# Changing a nanobody against a Ranunculaceae glutaredoxin

The target, a glutaredoxin from Ranunculaceae (possibly one domain of it): MLELYERRCPPGGKNSVIVYKTSGGNKKAIEDFNEIVFKFHLEQIEFTVRDIYEDLRFRNELAKVLGKKDVKAPVVSVKGRLIGGLDEVEKLSYEELAILFHGIPKKYKEESDD

The starting binder, a nanobody of 125 residues: EVQLVESGGGLVQPGGSLRLSCAASGVDPSNAIAGWFRQAPGKGREFVATHYRLETTVRTNYADSVKGRFTISRDNAGNSVYLQMNSLRAEDTAVYYCLFMELDPDDAGKAYLYWGQGTQVTVSS

Predicted structure:
């Protein structure tokens, strides 16, 4: 399944899920990001959020991942593969997302503490 | 404090319909996702459907196994979520759990998940 996506690995992306956001983005960019992370929280996997508005290093990093200077968030990277934005994520069923995330650590909270 | 109460489960014949309800209290419905998961005996909890409403945008998602048969909806206030289940099959037999999820307002990498106690759905002749 990963073989369907281009290898465009950002720093630290080989074994991780990264979601690029922009806190300076328009309403659609914010809503698309929220939808993506809701889906990923439901999968209970570890993922990292990188804000391209707050950190120009992330903007430059994303430009290299996308291969273009004019970058727009949100963008998802999984295990060094460029997945894309919400449109690309929505094409995947929840079952397909689980396959995509195979090998990604589960995000668990300690349940013994209040 | 958050409380989620499911209702509407029961026994129904194949091809029949049920409507599940989940009433939430103590949850801010703004920017919250609501959903349904199910668990059959001896199996893990399985995604069924989600309903996401940010200001005026509504997005719904369904597991492939229920698309076209189940419909998730939410009241105007957002505190109640519903699952209309049509054309029910034996394999839909499970305990159905509602879910509400809020993003941490300061860190979208964190979320708070709240689960109901579940309501039994049994599809049998």
């Amino acid at each position: 399944m990963l073989e369907l996506y281009e290898r465009r690995c950002p720093p630290g992306g080989k074994n991780s899920v990264i979601v690029y956001k922009t806190s300076g983005g328009n309403k659609k960019a914010i809503e698309d990001f929220n939808e993506i992370v809701f889906k990923f929280h439901l999968e209970q996997i570890e993922f990292t959020v990188r804000d391209i508005y707050e950190d120009l290093r992330f903007r430059n990093e994303l430009a290299k991942v996308l291969g273009k200077k004019d970058v727009k968030a949100p963008v998802v990277s999984v295990k060094g593969r460029l997945i894309g934005g919400l449109d690309e994520v929505e094409k995947l069923s929840y079952e397909e997302l689980a396959i995509l995330f195979h090998g990604i650590p589960k995000k668990y909270k300690e349940e013994s503490d209040d | 404090e958050v409380q989620l109460v499911e209702s509407g489960g029961g026994l129904v014949q194949p091809g029949g319909s049920l409507r599940l309800s989940c009433a939430a209290s103590g949850v801010d419905p703004s920017n919250a996702i609501a959903g349904w998961f199910r668990q059959a005996p001896g199996k893990g909890r399985e995604f069924v459907a989600t309903h996401y409403r940010l200001e005026t945008t509504v997005r719904t998602n369904y597991a492939d196994s229920v698309k076209g048969r189940f419909t998730i909806s939410r009241d105007n206030a957002g505190n109640s979520v519903y699952l209309q289940m049509n054309s029910l099959r034996a394999e839909d037999t499970a305990v159905y759990y509602c879910l509400f999820m809020e993003l941490d307002p300061d860190d979208a990498g964190k979320a708070y998940l709240y689960w109901g106690q579940g309501t039994q759905v049994t599809v049998s002749s």

The site lay mainly on the target's helices. Target F38, H41 and L42 formed a largely nonpolar patch, met by binder I33 in CDR1, framework F37, and M101, L103 and A111 in CDR3. The binder's CDR2 faced a charged stretch that included target K27, E31 and E35.

Numbering runs sequentially along each chain and follows no antibody scheme. All structures and binding outcomes here were computed rather than measured, and reflect how a prediction model judged each variant's interface.

## A111->I

Binder A111, in CDR3, rested against target H41. Isoleucine, when placed here in the starting design, shifted predicted binding very unfavorably and was dropped. The model could not place this variant reliably, so a lack of room beside H41 is only an inference.

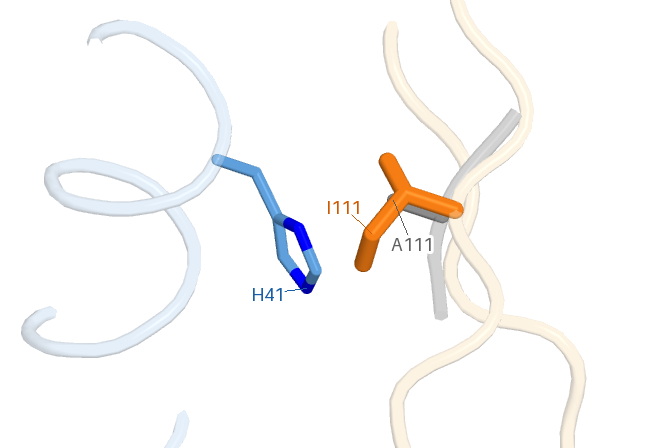
A111->I laid onto the earlier pose beside target H41, with the old side chain gray, the new one orange and target residues blue. In every panel, a dashed line is a polar contact in that particular model; the discussion ignores those that don't recur across predictions.

## L54->Y

Binder L54, in CDR2, touched target E31. On this prediction, tyrosine made binding about the same, so leucine stayed. The ring reached target I30 as well as E31, but the extra contact apparently added little.

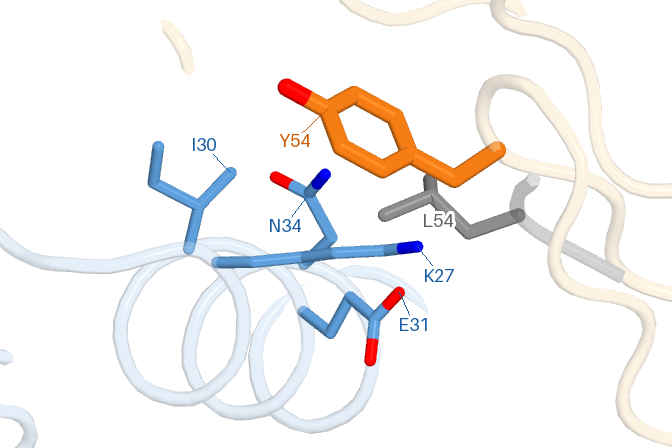
L54->Y with target K27, I30, E31 and N34.

## L54->V + L99->T

Binder L54 lay against target E31, while L99 in CDR3 only grazed target L42. Per the model, binding after the pair moved downward, and neither change was kept. Neither new residue held a steady target contact. Shorter side chains may have given up useful packing, though the two effects could not be separated.

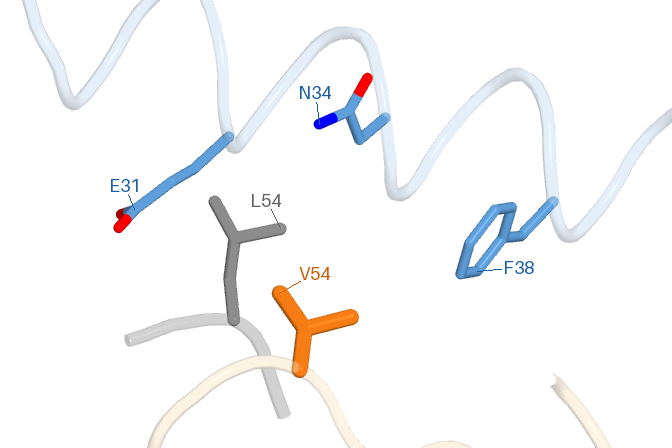
L54->V with target E31, N34 and F38.

## T56->E + M101->W

Binder T56, in CDR2, brushed target K27, and M101 nestled among target F38, H41 and L42. The binder bearing both changes was predicted to stick far worse than the starting design and was discarded. No trustworthy pose emerged. Tryptophan may have been too bulky for the methionine's place, but the new negative charge could also have contributed.

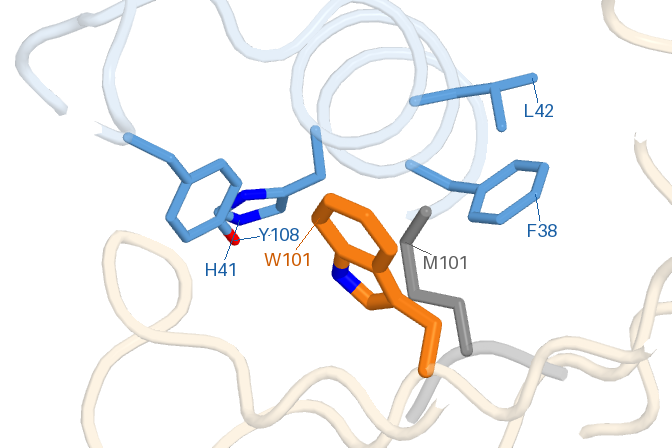
M101->W with target F38, H41, L42 and Y108.

## T50->M + M101->H

Binder T50, in CDR2, scarcely reached target L42, whereas M101 spanned F38, H41 and L42. This variant was one to drop, with weaker predicted binding.

M50 met target F38. H101 kept F38 and H41, adding a hydrogen bond to the latter, but lost L42, and binder L103 lost F38. A polar ring plausibly suited this patch less than a flexible, nonpolar methionine, although neither change was tested alone.

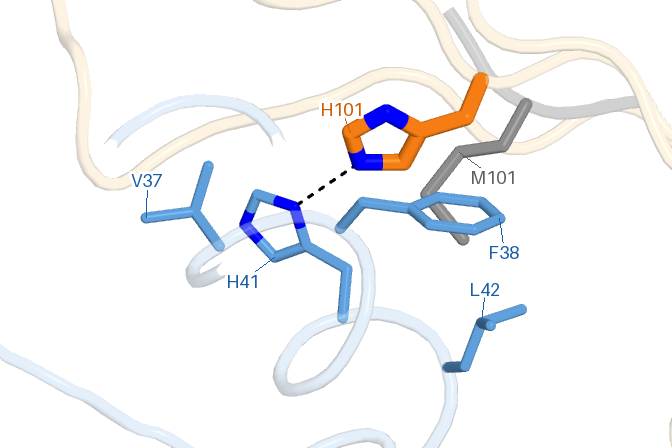
M101->H with target V37, F38, H41 and L42.

## L54->K + E55->Y

Binder L54 touched target E31, and E55 formed a salt bridge with target K27 while sitting near the like charge of E31. The pair left predicted binding about where it was and was not adopted. K54 only skimmed E31, as Y55 did K27 and E31. Losing an attraction and a repulsion together may have evened out.

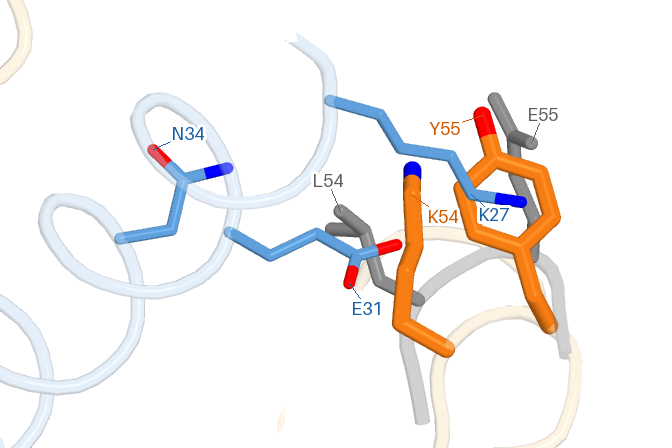
L54->K + E55->Y with target K27, E31 and N34.

## G109->T

Binder G109, in CDR3, made a backbone hydrogen bond to target K107. On this prediction, threonine made binding stronger, and the variant became the best design so far.

T109 preserved that bond and settled against target F47, T48 and V49. Its small branched side chain probably covered surface that glycine, having no side chain, left unused.

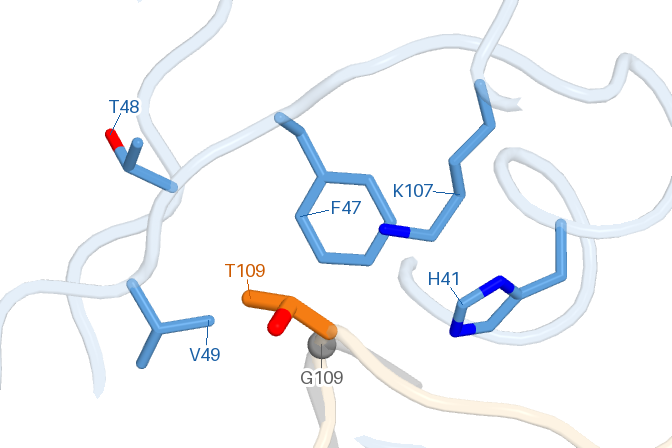
G109->T with target H41, F47, T48, V49 and K107.

## L103->W

Binder L103 fitted against target N34, V37 and F38. Per the model, binding with tryptophan moved downward relative to the best design so far, so leucine stayed.

W103 retained only N34. The pose shifted, and despite some new contacts elsewhere, binder Y52 came away from target E35 and F38. The large rings likely could not fit where leucine had.

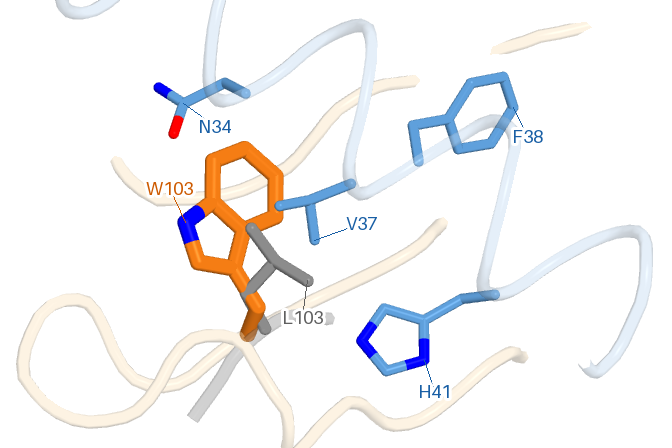
L103->W with target N34, V37, F38 and H41.

## I33->R

Binder I33 leaned on target F38. The binder bearing arginine was expected to stick about as well as the best design so far, and the change was set aside. R33 kept F38 and formed a salt bridge with target E35, while binder Y52 lost its contact with E35. One interaction may simply have replaced another.

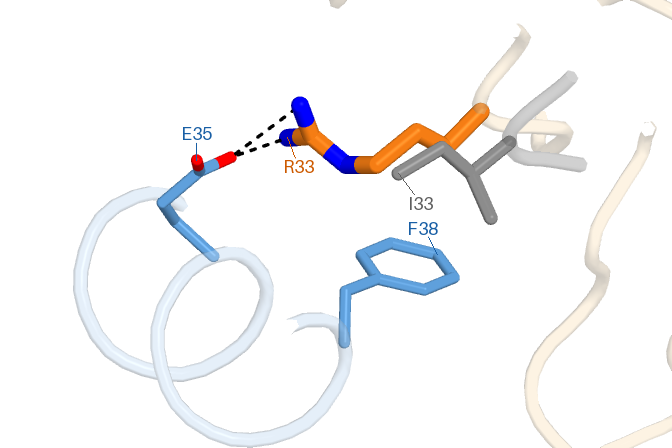
I33->R with target E35 and F38.

## A111->V

Binder A111 presented its methyl group to target H41. The valine variant was rejected, as it bound worse in the model. V111 still touched H41, but framework contacts disappeared, including binder F47 with target Y94 and binder N61 with target K39. Together with the isoleucine result, this suggested little tolerance for larger, branched side chains at 111.

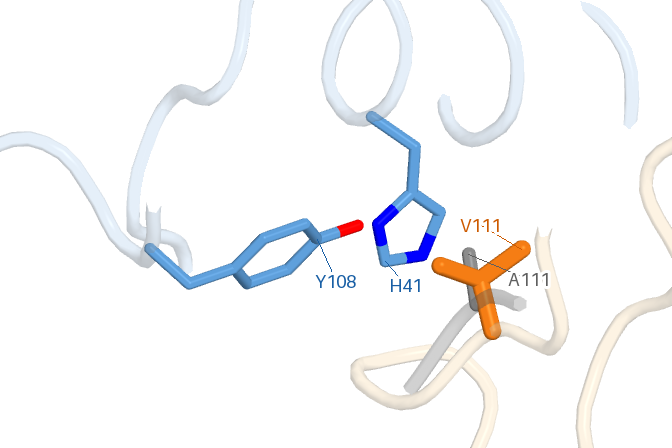
A111->V with target H41 and Y108.

## L54->Y + K110->Q

Binder L54 contacted target E31, and K110 in CDR3 lightly brushed target H41. When placed in the best design so far, the pair left computed binding essentially unchanged and was not carried forward. Y54 again added target I30, while Q110 only grazed H41 and K107. Hydrogen bonds were gained and lost elsewhere, apparently with no net benefit.

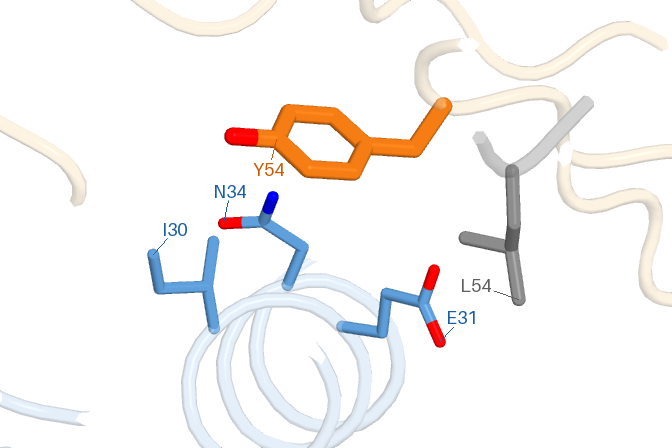
L54->Y with target I30, E31 and N34.

## T56->S + L103->F

Binder T56 now made glancing contact with target E31, and L103 lay against target N34, V37 and F38. On this prediction, the two changes made binding weaker, and both were dropped.

S56 just reached target K27. F103 kept leucine's partners and added H41, but the pose moved and binder Y52 lost target E35 and F38. The resemblance to L103->W pointed toward the aromatic ring without isolating it.

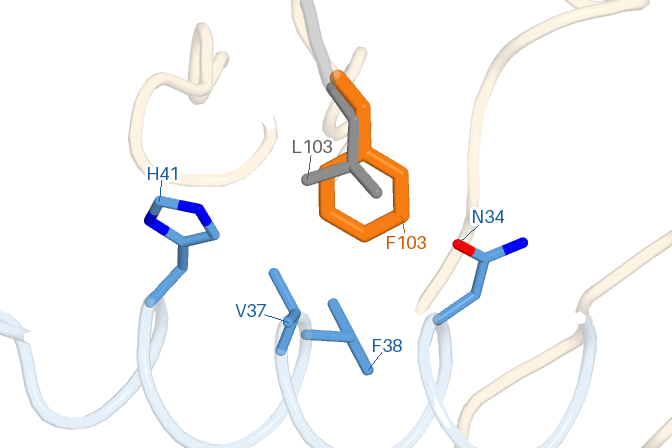
L103->F with target N34, V37, F38 and H41.

## T109->K

Binder T109 touched target F47, T48 and V49, with its backbone bonded to K107. Modelled binding moved downward with lysine, so threonine remained. K109 held the backbone bond and target F47 but lost T48 and V49, and the pose shifted. A long, charged chain seemingly matched this surface less well than a compact one.

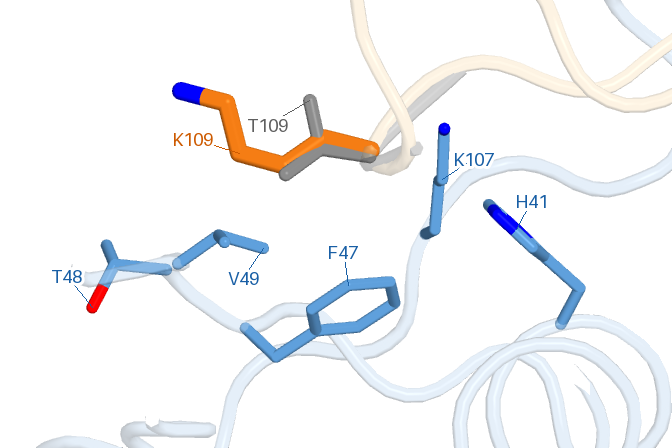
T109->K with target H41, F47, T48, V49 and K107.

## L54->G

Binder L54 still rested on target E31. The binder bearing glycine was predicted to stick better than the best design so far, and the change was carried forward alongside T109.

G54 hardly touched E31, but binder T56 and T57 gained hydrogen bonds to it, some involving backbone atoms. Binder R59 lost its salt bridge to target E90, and N61 its bond to target K39. Glycine permits backbone angles that other residues disfavor, which may have let CDR2 close around the glutamate.

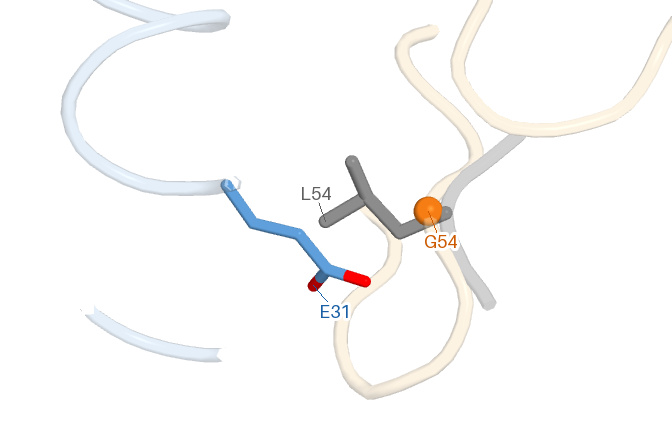
L54->G with target E31.

## L103->F

Binder L103 sat against target N34, V37 and F38, and this time phenylalanine was the only change. The variant was discarded, since its predicted binding was far worse. F103 kept N34 and F38 but lost V37. That alone hardly explained so large a drop, though every aromatic variant here was consistent with a surface better suited to leucine's shape.

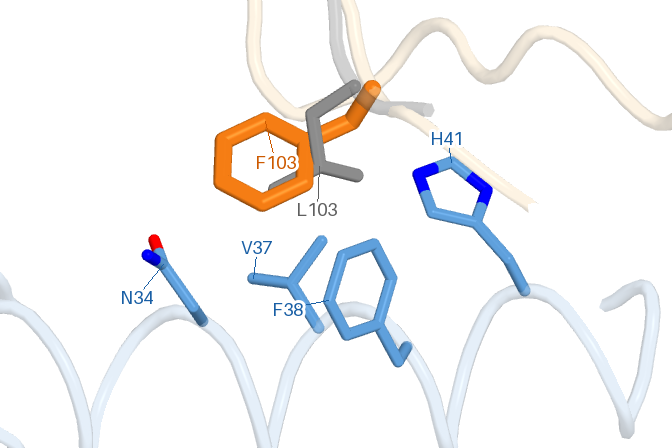
L103->F with target N34, V37, F38 and H41.

## I33->L + L113->F

Binder I33 touched target F38, while L113 in CDR3 only skimmed target E110. When placed in the best design so far, the pair shifted predicted binding favorably, and both changes were kept.

L33 reached target L42 as well as F38, and F113 lay against target H41 and Y108. Both plausibly extended the packing around the central patch, so neither could be credited alone.

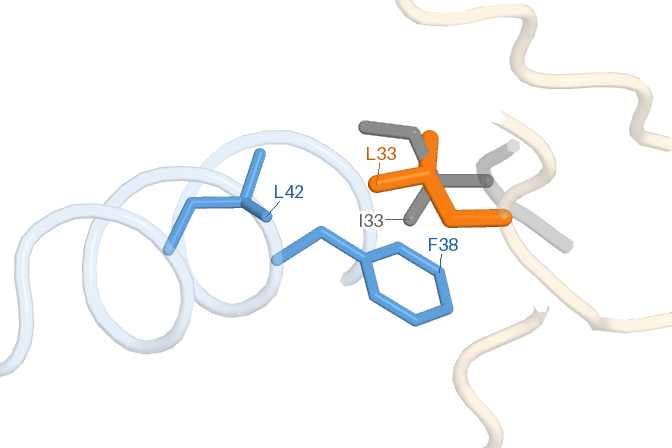
I33->L with target F38 and L42.

## The final design

The best design overall combined I33->L + L54->G + G109->T + L113->F: EVQLVESGGGLVQPGGSLRLSCAASGVDPSNALAGWFRQAPGKGREFVATHYRGETTVRTNYADSVKGRFTISRDNAGNSVYLQMNSLRAEDTAVYYCLFMELDPDDATKAYFYWGQGTQVTVSS

Its predicted binding was far better than that of the starting design, and its interface was modelled with confidence.

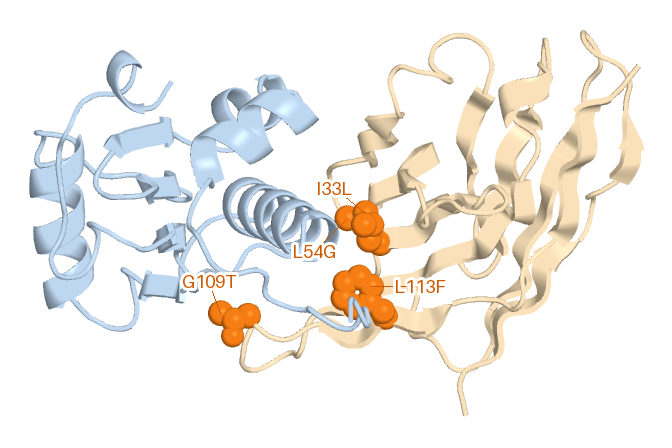
The whole final complex, with the target pale blue, the binder pale orange and side chains that differ from the start as orange spheres.

## What this target wants from a binder

The predictions favored closely fitted, nonpolar side chains over target V37, F38, H41 and L42: methionine at binder 101, leucine at 103 and a small alanine at 111. Leucine at 33 and phenylalanine at 113 were favored as a pair. Binder F37, F47, Y52 and R59 also carried contacts but were never varied.

Around that core, the model preferred compact threonine at binder 109, beside target F47 and K107. It also preferred glycine at 54, with binder T56 and T57 hydrogen bonding to target E31.

The predictions argued against aromatic rings at 103, branched side chains at 111 and lysine at 109, and less certainly against tryptophan or histidine at 101. An added contact or salt bridge did not ensure better predicted binding, and variants that shifted the established pose fared worse.